The target was a capsid cement protein from Actinomycetes. Its binding site was a stretch of strands and adjoining loops, where exposed hydrophobic side chains lay among small polar residues, accessible backbone groups and a few charges.

The target sequence was: MTAIQSGERYSAPAGADLSAKRYHIVKLDSSGNVVLASAATDAILGVLDNTPKLGQTADVVLLNGVGTFKVKSANSGISKDAYITSDANGQAVATTTSGNRVIGRAVRTTTANEVVEYIKHNEKY

The starting design, a 70-residue minibinder, was: HHSGLSSAAERRRRQRRLRRRFRRLLRLSPSPRLQQNFDVFQMMVRDDGELGDAELEMFENVAETLEAQQ

This is the structural model for those sequences.
């Protein structure tokens, strides 16, 4: 098993202006458009990998698959091996709370507002 | 209130019903957006994919909304 593989990718219209939101955690709104995930218990499609404006194509790296991927951390640092979920702004935060949607585990310690590398993890904590 | 976690068996039943719902909607009133959302649903369930409650609700809401728009 290699440490990095290509993830599944999906494209759909952005349901909001996401031009400043590359590497943020995203979901689909009820119209099937890509928007930021808004809570740790929210549905998660994957992580945004481009900078679309409203109505432009959003490129999403889906949660499924294996390998090391990038996500934007919130206003607090994330310790190596921490389980990662989404905050209200689609940014990565550490979680130990049962029931939170986990996107993966941090592969190194990072500080706030950094791009965090994680290994995908399609399990609840 | 039953907004908590469901069993794996319950989630798989919802997943099967959701797949059937998308197929029926696409047969009755095809649209590019409905097709796109069914495609990503299928991609997420591939390779032993089992959607969690929140993801099932997300796709159920999409199917319901797109059905109402058609």
């Amino acid at each position: 098993m290699t440490a990095i593989q290509s993830g599944e990718r999906y494209s759909a219209p952005a349901g909001a202006d996401l031009s400043a939101k590359r590497y943020h955690i995203v979901k689909l709104d009820s119209s099937g458009n890509v928007v930021l995930a808004s809570a740790a218990t929210d549905a998660i499609l994957g992580v945004l990998d481009n900078t679309p404006k409203l109505g432009q194509t959003a490129d999403v790296v889906l949660l499924n698959g294996v390998g090391t991927f990038k996500v934007k951390s919130a206003n607090s640092g994330i310790s190596k091996d921490a389980y990662i979920t989404s905050d209200a702004n689609g940014q990565a935060v550490a979680t130990t709370t049962s029931g939170n949607r986990v996107i993966g585990r941090a592969v190194r310690t990072t500080t706030a507002n950094e791009v965090v590398e994680y290994i995908k993890h399609n399990e609840k904590y | 209130h039953h907004s908590g976690l469901s069993s794996a068996a319950e989630r798989r039943r919802r997943q099967r019903r959701l797949r059937r719902r998308f197929r029926r909607l696409l047969r009755l009133s095809p649209s590019p957006r409905l097709q796109q959302n069914f495609d990503v649903f299928q991609m997420m369930v591939r390779d032993d994919g089992e959607l969690g409650d929140a993801e099932l609700e997300m796709f159920e809401n999409v199917a319901e909304t797109l059905e109402a728009q058609q």

All structures and outcomes here reflect how a prediction saw the interface, and none was measured at the bench.

The binder, which served as the first reference, met the site with its second and third helices. From helix 2, Val40 and Met44 covered the target's Tyr10, Leu62 and Leu45. From helix 3, Met58 and Phe59 rested on target Leu28, while Glu55 paired with target Arg101.

The first mutant combined V62Y and T65L in helix 3 and ranked far lower than the reference. Binder Val62 had sat against the target's Ser30 and Gly32, and binder Thr65 had hydrogen-bonded to the Ser30 backbone. The mutant could not be placed reliably on the target. Tyrosine may have been too large for so close an approach, and leucine has no hydroxyl to offer, but the two effects could not be separated.

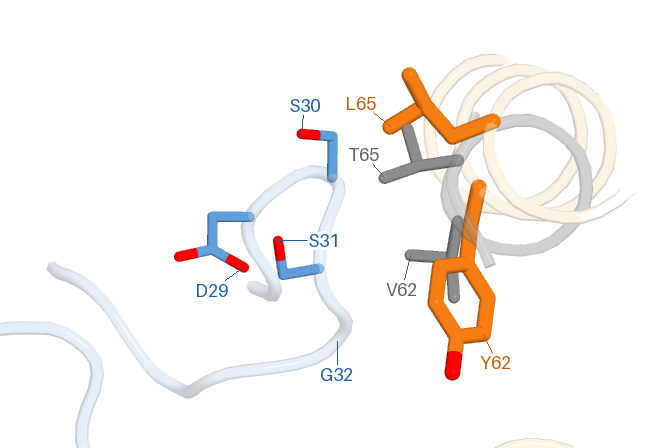
V62Y and T65L are overlaid on the reference pose beside target Asp29 to Gly32, with old side chains in gray, new ones in orange and target residues in blue. Throughout, dashed lines are the polar contacts of just the one model drawn; some don't hold up in repeat predictions, and the text doesn't count them.

R33I, R46N and L66V together were predicted to be strongly deleterious. In helix 2, Arg33 had donated a hydrogen bond to the backbone of target Ser31, whereas the binder's Arg46 and Leu66 only grazed target Glu8 and Ser31, respectively. No dependable binding mode remained, and the contacts did not show which change was responsible.

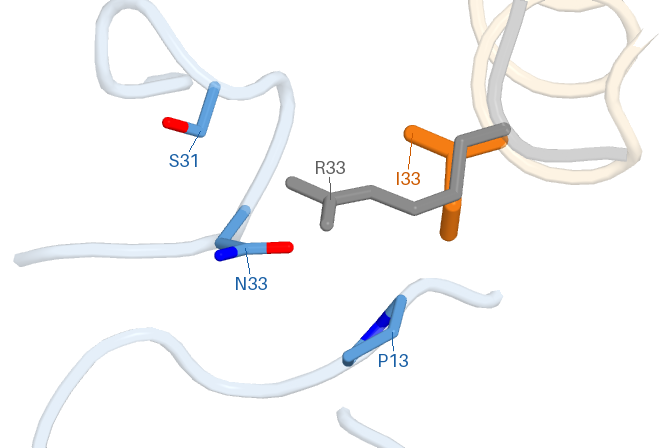
R33I is superposed on the reference pose near target Pro13, Ser31 and Asn33.

The single change N37H, in helix 2, also ranked far lower. Binder Asn37 had only brushed the target's Tyr10, Leu28, Ser31 and Gly32, yet with histidine the docking became uncertain. A lightly touching residue can still be hemmed in, and the rigid ring probably needed more room than these neighbours allowed.

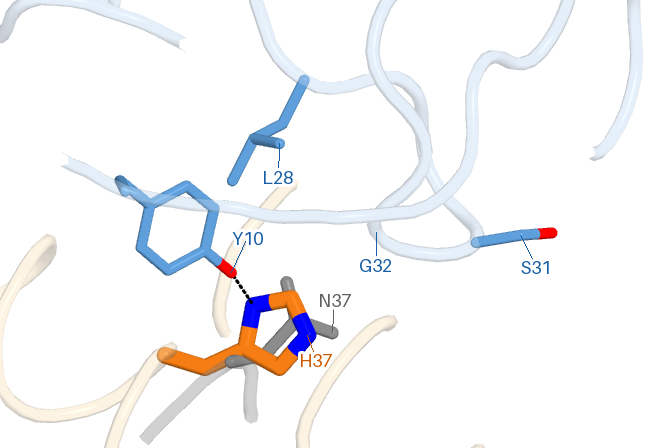
N37H is shown among target Tyr10, Leu28, Ser31 and Gly32.

G52D, in the loop between helices 2 and 3, was predicted to be beneficial. The glycine had made no lasting contact, while the aspartate formed a salt bridge with target Arg101, although binder Glu55 lost its hydrogen bond to the backbone of target Ile44. The gain plausibly came from the charge pair, from a less flexible loop, or from both. This mutant became the reference.

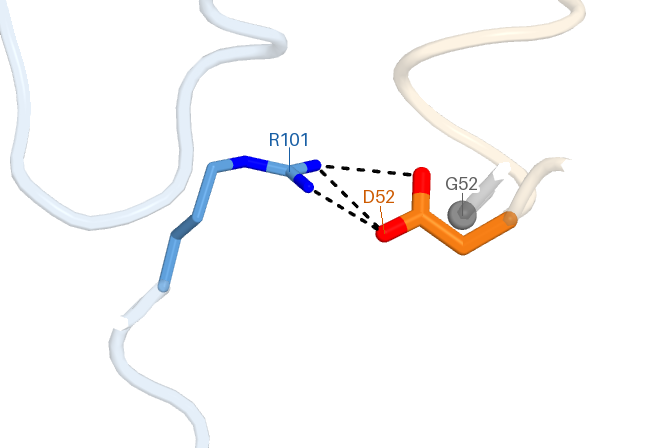
G52D is shown with target Arg101.

A mutant carrying Q36F, E55H and N61Y ranked far below the new reference. Binder Gln36 had lain against target Tyr10, binder Glu55 had bridged to target Arg101, and binder Asn61 had touched target Ser30. With rings in place of all three polar side chains, the prediction settled on no convincing arrangement. Crowding and the lost charge were both possible causes.

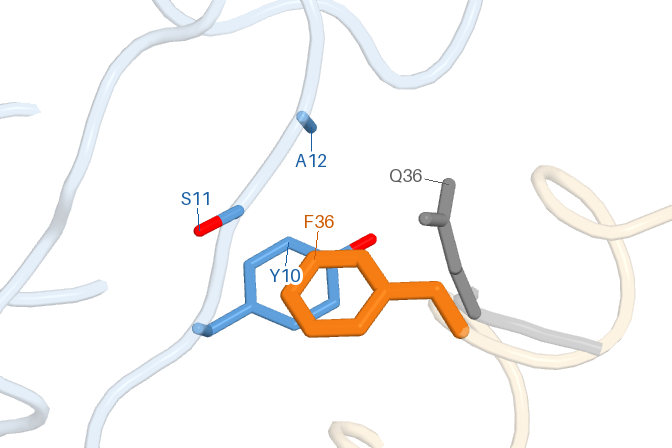
Q36F is overlaid on the reference pose next to target Tyr10, Ser11 and Ala12.

On its own, M58F was predicted to be highly deleterious. Met58, in helix 3, had fitted against the target's Lys27, Leu28 and Ala43, and the phenylalanine version had no well-defined position on the target. Both residues are hydrophobic, so shape was the likely problem: methionine can bend along a surface where a flat ring cannot.

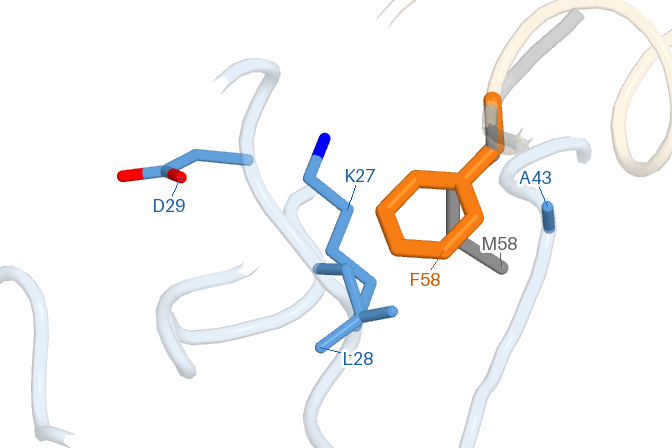
M58F is superposed on the reference pose with target Lys27, Leu28, Asp29 and Ala43.

With V62S, the design ranked far lower. The valine's methyl groups had given helix 3 a nonpolar contact with target Ser30 and Gly32, and with serine the complex was no longer predicted with confidence. This isolated change suggested that the turn in the target needed some hydrophobic bulk against it, even though its own residues are small.

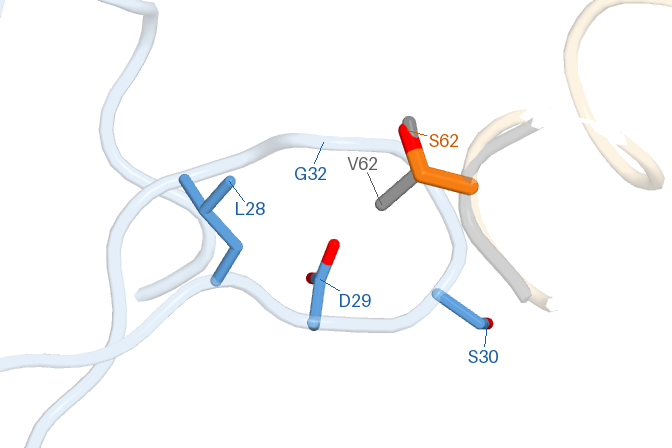
V62S is laid onto the reference pose beside target Leu28, Asp29, Ser30 and Gly32.

Pairing M43E with D52K was predicted to be strongly deleterious. Met43 in helix 2 had leaned on target Glu8 and Leu62, and binder Asp52 had paired with target Arg101. The mutant gave no trustworthy pose to inspect. Each change would have brought like charges together, glutamate near Glu8 and lysine near Arg101, so repulsion at either site was a reasonable guess.

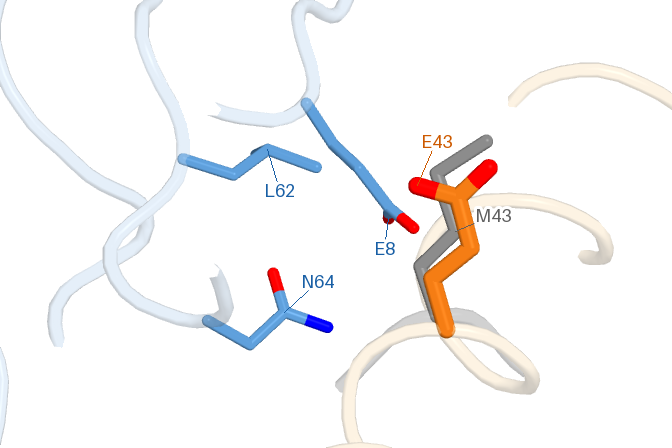
M43E is overlaid on the reference pose near target Glu8, Leu62 and Asn64.

The combination of V40L, L51T and E55Y ranked far higher. In helix 2, Val40 had been touching only target Tyr10, whereas leucine also reached the target's Leu28, Leu45 and Leu62. In helix 3, Tyr55 gave up the glutamate's salt bridge but lay against target Ala43, Ile44, Arg101 and Asn122, hydrogen-bonding to Asn122 and the Ile44 backbone. Binder loop position 51 made no persistent contact before or after. Elsewhere, binder Gln36 lost its backbone hydrogen bond to target Tyr10, and binder Met43 slipped off target Leu62. Fuller packing at positions 40 and 55 probably outweighed these losses, though neither change was tested alone. All three were carried into the reference.

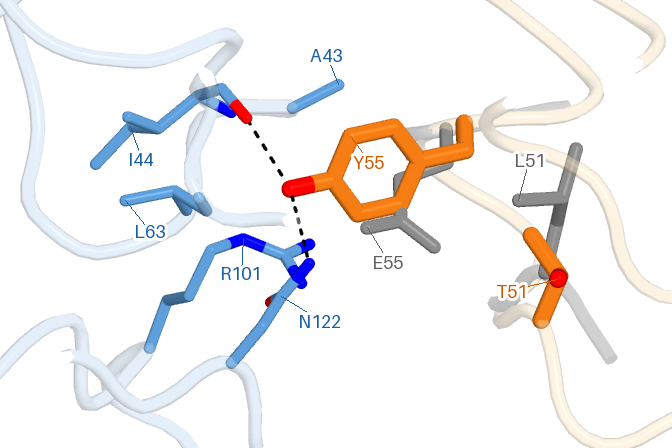
E55Y and L51T are shown with target Ala43, Ile44, Leu63, Arg101 and Asn122.

N61D with V62I, both in helix 3, was predicted to be neutral. The aspartate sat more closely on target Ser30 than the asparagine had, and the isoleucine added target Leu28 to the valine's contacts. Meanwhile binder Leu40 lost touch with target Leu62, so small gains and losses may have cancelled. The reference was unchanged.

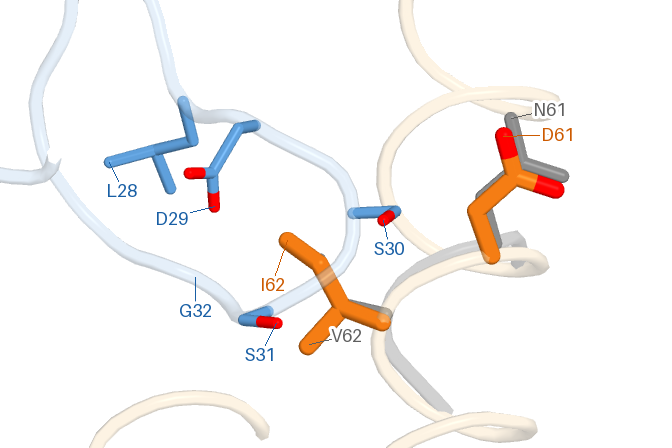
V62I and N61D appear alongside target Leu28 to Gly32.

The mutant with R33F and Y55M ranked about level with the reference and was not kept. Binder Arg33 had hydrogen-bonded to target Asn33 and the Ser31 backbone, while phenylalanine rested on target Pro13 and Gly32 instead. Binder Met55 retained only target Ala43 among the tyrosine's partners, and binder Gln36 gained a hydrogen bond to target Tyr10. The new contacts may have compensated, and in this combination neither the arginine nor the tyrosine was indispensable.

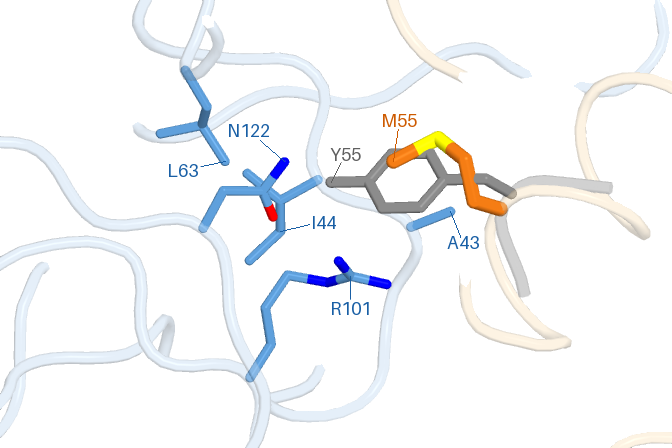
Y55M is shown with target Ala43, Ile44, Leu63, Arg101 and Asn122.

M43G, in helix 2, ranked lower. The hydrogen bond from this residue's backbone to target Asn64 survived, so the contacts did not explain the drop. Glycine's poor helix propensity may have loosened that end of the helix.

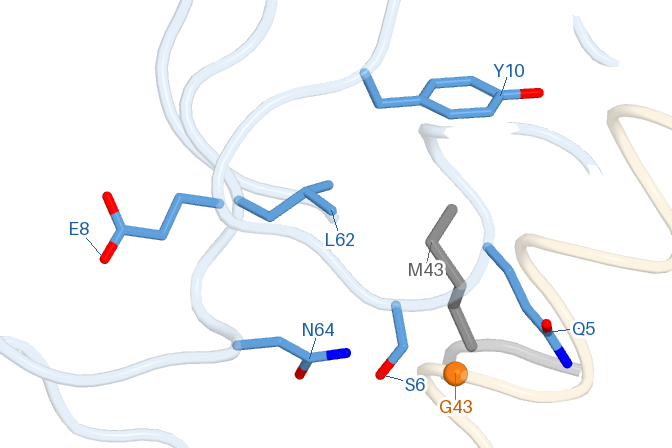
M43G is shown with target Gln5, Ser6, Glu8, Tyr10, Leu62 and Asn64.

Together, D48Y and V62I were predicted to be beneficial. Asp48 in the binder loop had had no stable partner, but tyrosine hydrogen-bonded to the backbone of target Leu45 and Leu63 and nestled against Leu63, Asn64 and Asn122. Binder Ile62 again reached target Leu28. In addition, the binder's Gln36 and Asp47 gained hydrogen bonds to target Tyr10 and Asn64, respectively, while its Leu40 lost target Leu62. Since V62I had been neutral alongside N61D, the tyrosine seemed the likelier contributor, although it was not isolated. Both changes entered the reference.

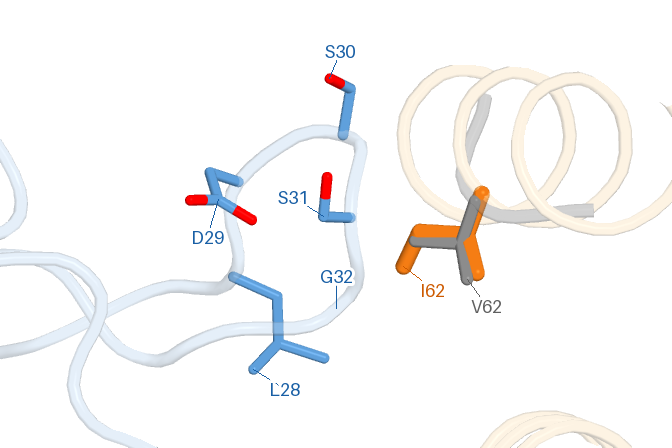
V62I is shown beside target Leu28 to Gly32.

N61Q left the ranking essentially where it was. Both amides lay against target Ser30 from helix 3, and the extra methylene found no new partner. The reference kept its asparagine.

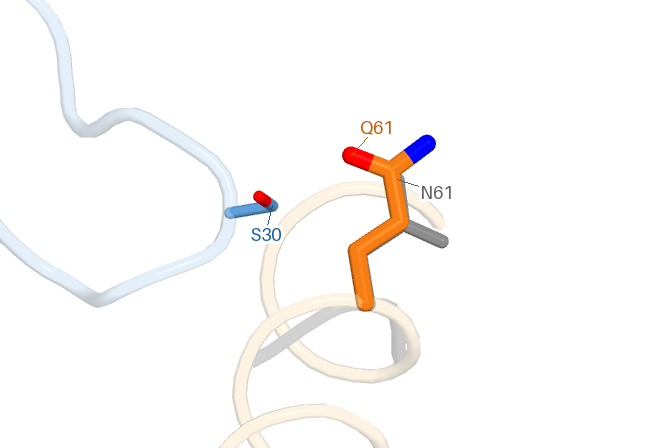
N61Q is shown next to target Ser30.

The loop change Y48W was predicted to be neutral and was not adopted. Tryptophan lost the tyrosine's hydrogen bonds to the target backbone and concentrated on target Asn64, both covering it and hydrogen-bonding to it. Binder Asp47 let go of Asn64, and binder Asn61 came off target Ser30. That tolerance suggested that a large aromatic group mattered more here than any particular hydrogen bond.

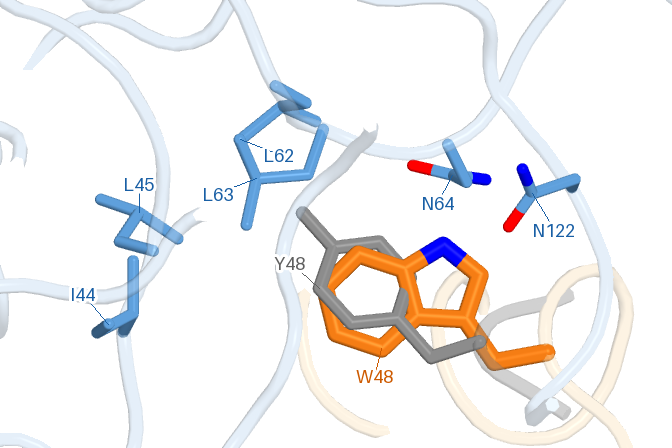
Y48W is shown among target Ile44, Leu45, Leu62, Leu63, Asn64 and Asn122.

Combining Y48T with T65D gave a mutant that ranked far lower. Binder Thr48 hardly reached target Asn122 and made none of the tyrosine's other contacts. In helix 3, Asp65 merely skimmed target Ser30 and Ser31, losing the threonine's hydrogen bond to the Ser30 backbone, perhaps because a carboxylate cannot donate one. On helix 2, Asn37 replaced Gln36 in bonding to target Tyr10, and Leu40 and Met43 regained target Leu62. These shifts apparently could not make up for weakening both the loop and helix 3 contacts, whose separate costs remained unknown.

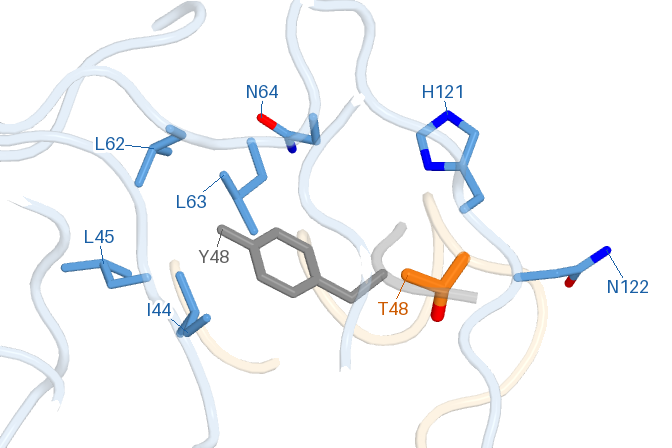
Y48T is shown with target Ile44, Leu45, Leu62 to Asn64, His121 and Asn122.

N37S with D52T ranked about the same as the reference, which stayed in place. Serine in helix 2 withdrew from the asparagine's faint contacts, consistent with a position that accepts small residues. Binder Thr52 lost the salt bridge to target Arg101 and the contact with target Lys124. Binder Tyr48 gained a hydrogen bond from its backbone to Arg101 but no longer lay on target Asn64, and binder Gln36 lost its bond to target Tyr10. The salt bridge thus looked dispensable in this background, perhaps because the tyrosine now held the loop.

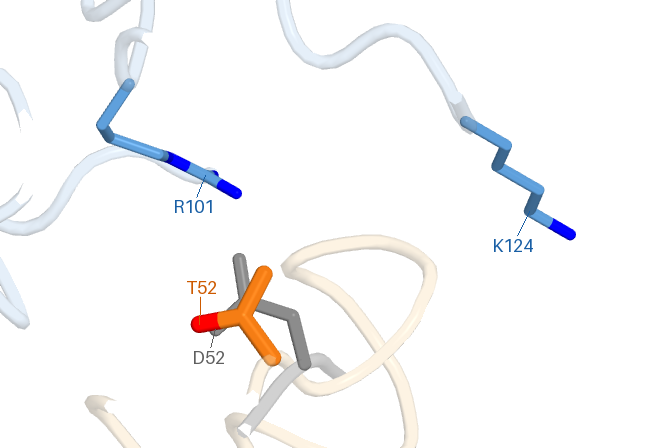
D52T is shown with target Arg101 and Lys124.

The best design overall was the reference carrying V40L, D48Y, L51T, G52D, E55Y and V62I. It ranked far higher than the start, and its interface was predicted with confidence.

Its sequence was: HHSGLSSAAERRRRQRRLRRRFRRLLRLSPSPRLQQNFDLFQMMVRDYGETDDAYLEMFENIAETLEAQQ

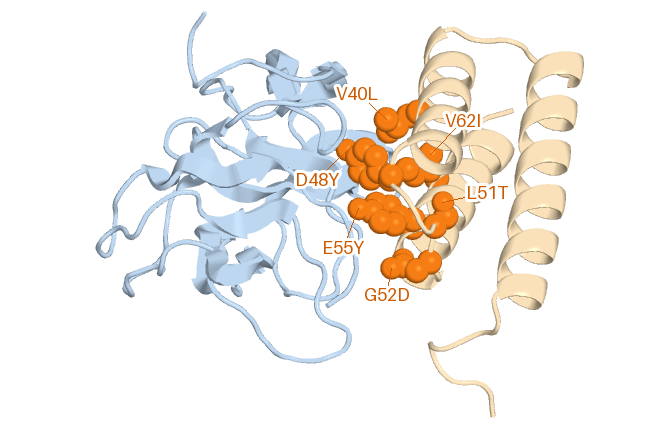
The whole final complex is shown with the target in pale blue, the binder in pale orange and the side chains that differ from the start as orange spheres.

The predictions favored a binder that covered the target's Tyr10, Leu28, Ala43 and Leu45 with nonpolar side chains, supplied by its own Leu40, Met44, Met58 and Ile62. Around this core they favored a large aromatic residue at binder position 48, near target Asn64, and tyrosine at 55, against target Ile44 and Arg101, although methionine served there in one combination. The binder's Arg33, Gln36 and Thr65 offered hydrogen bonds to exposed target backbone, and aspartate at 52 was preferred to glycine without being essential.

The single changes to avoid in the binder were rings at 37 or 58, serine at 62 and glycine at 43. On the weaker evidence of combined changes, the predictions also disfavored tyrosine at 62, a small residue at 48, the loss of Thr65, and like charges facing the target's Glu8 or Arg101.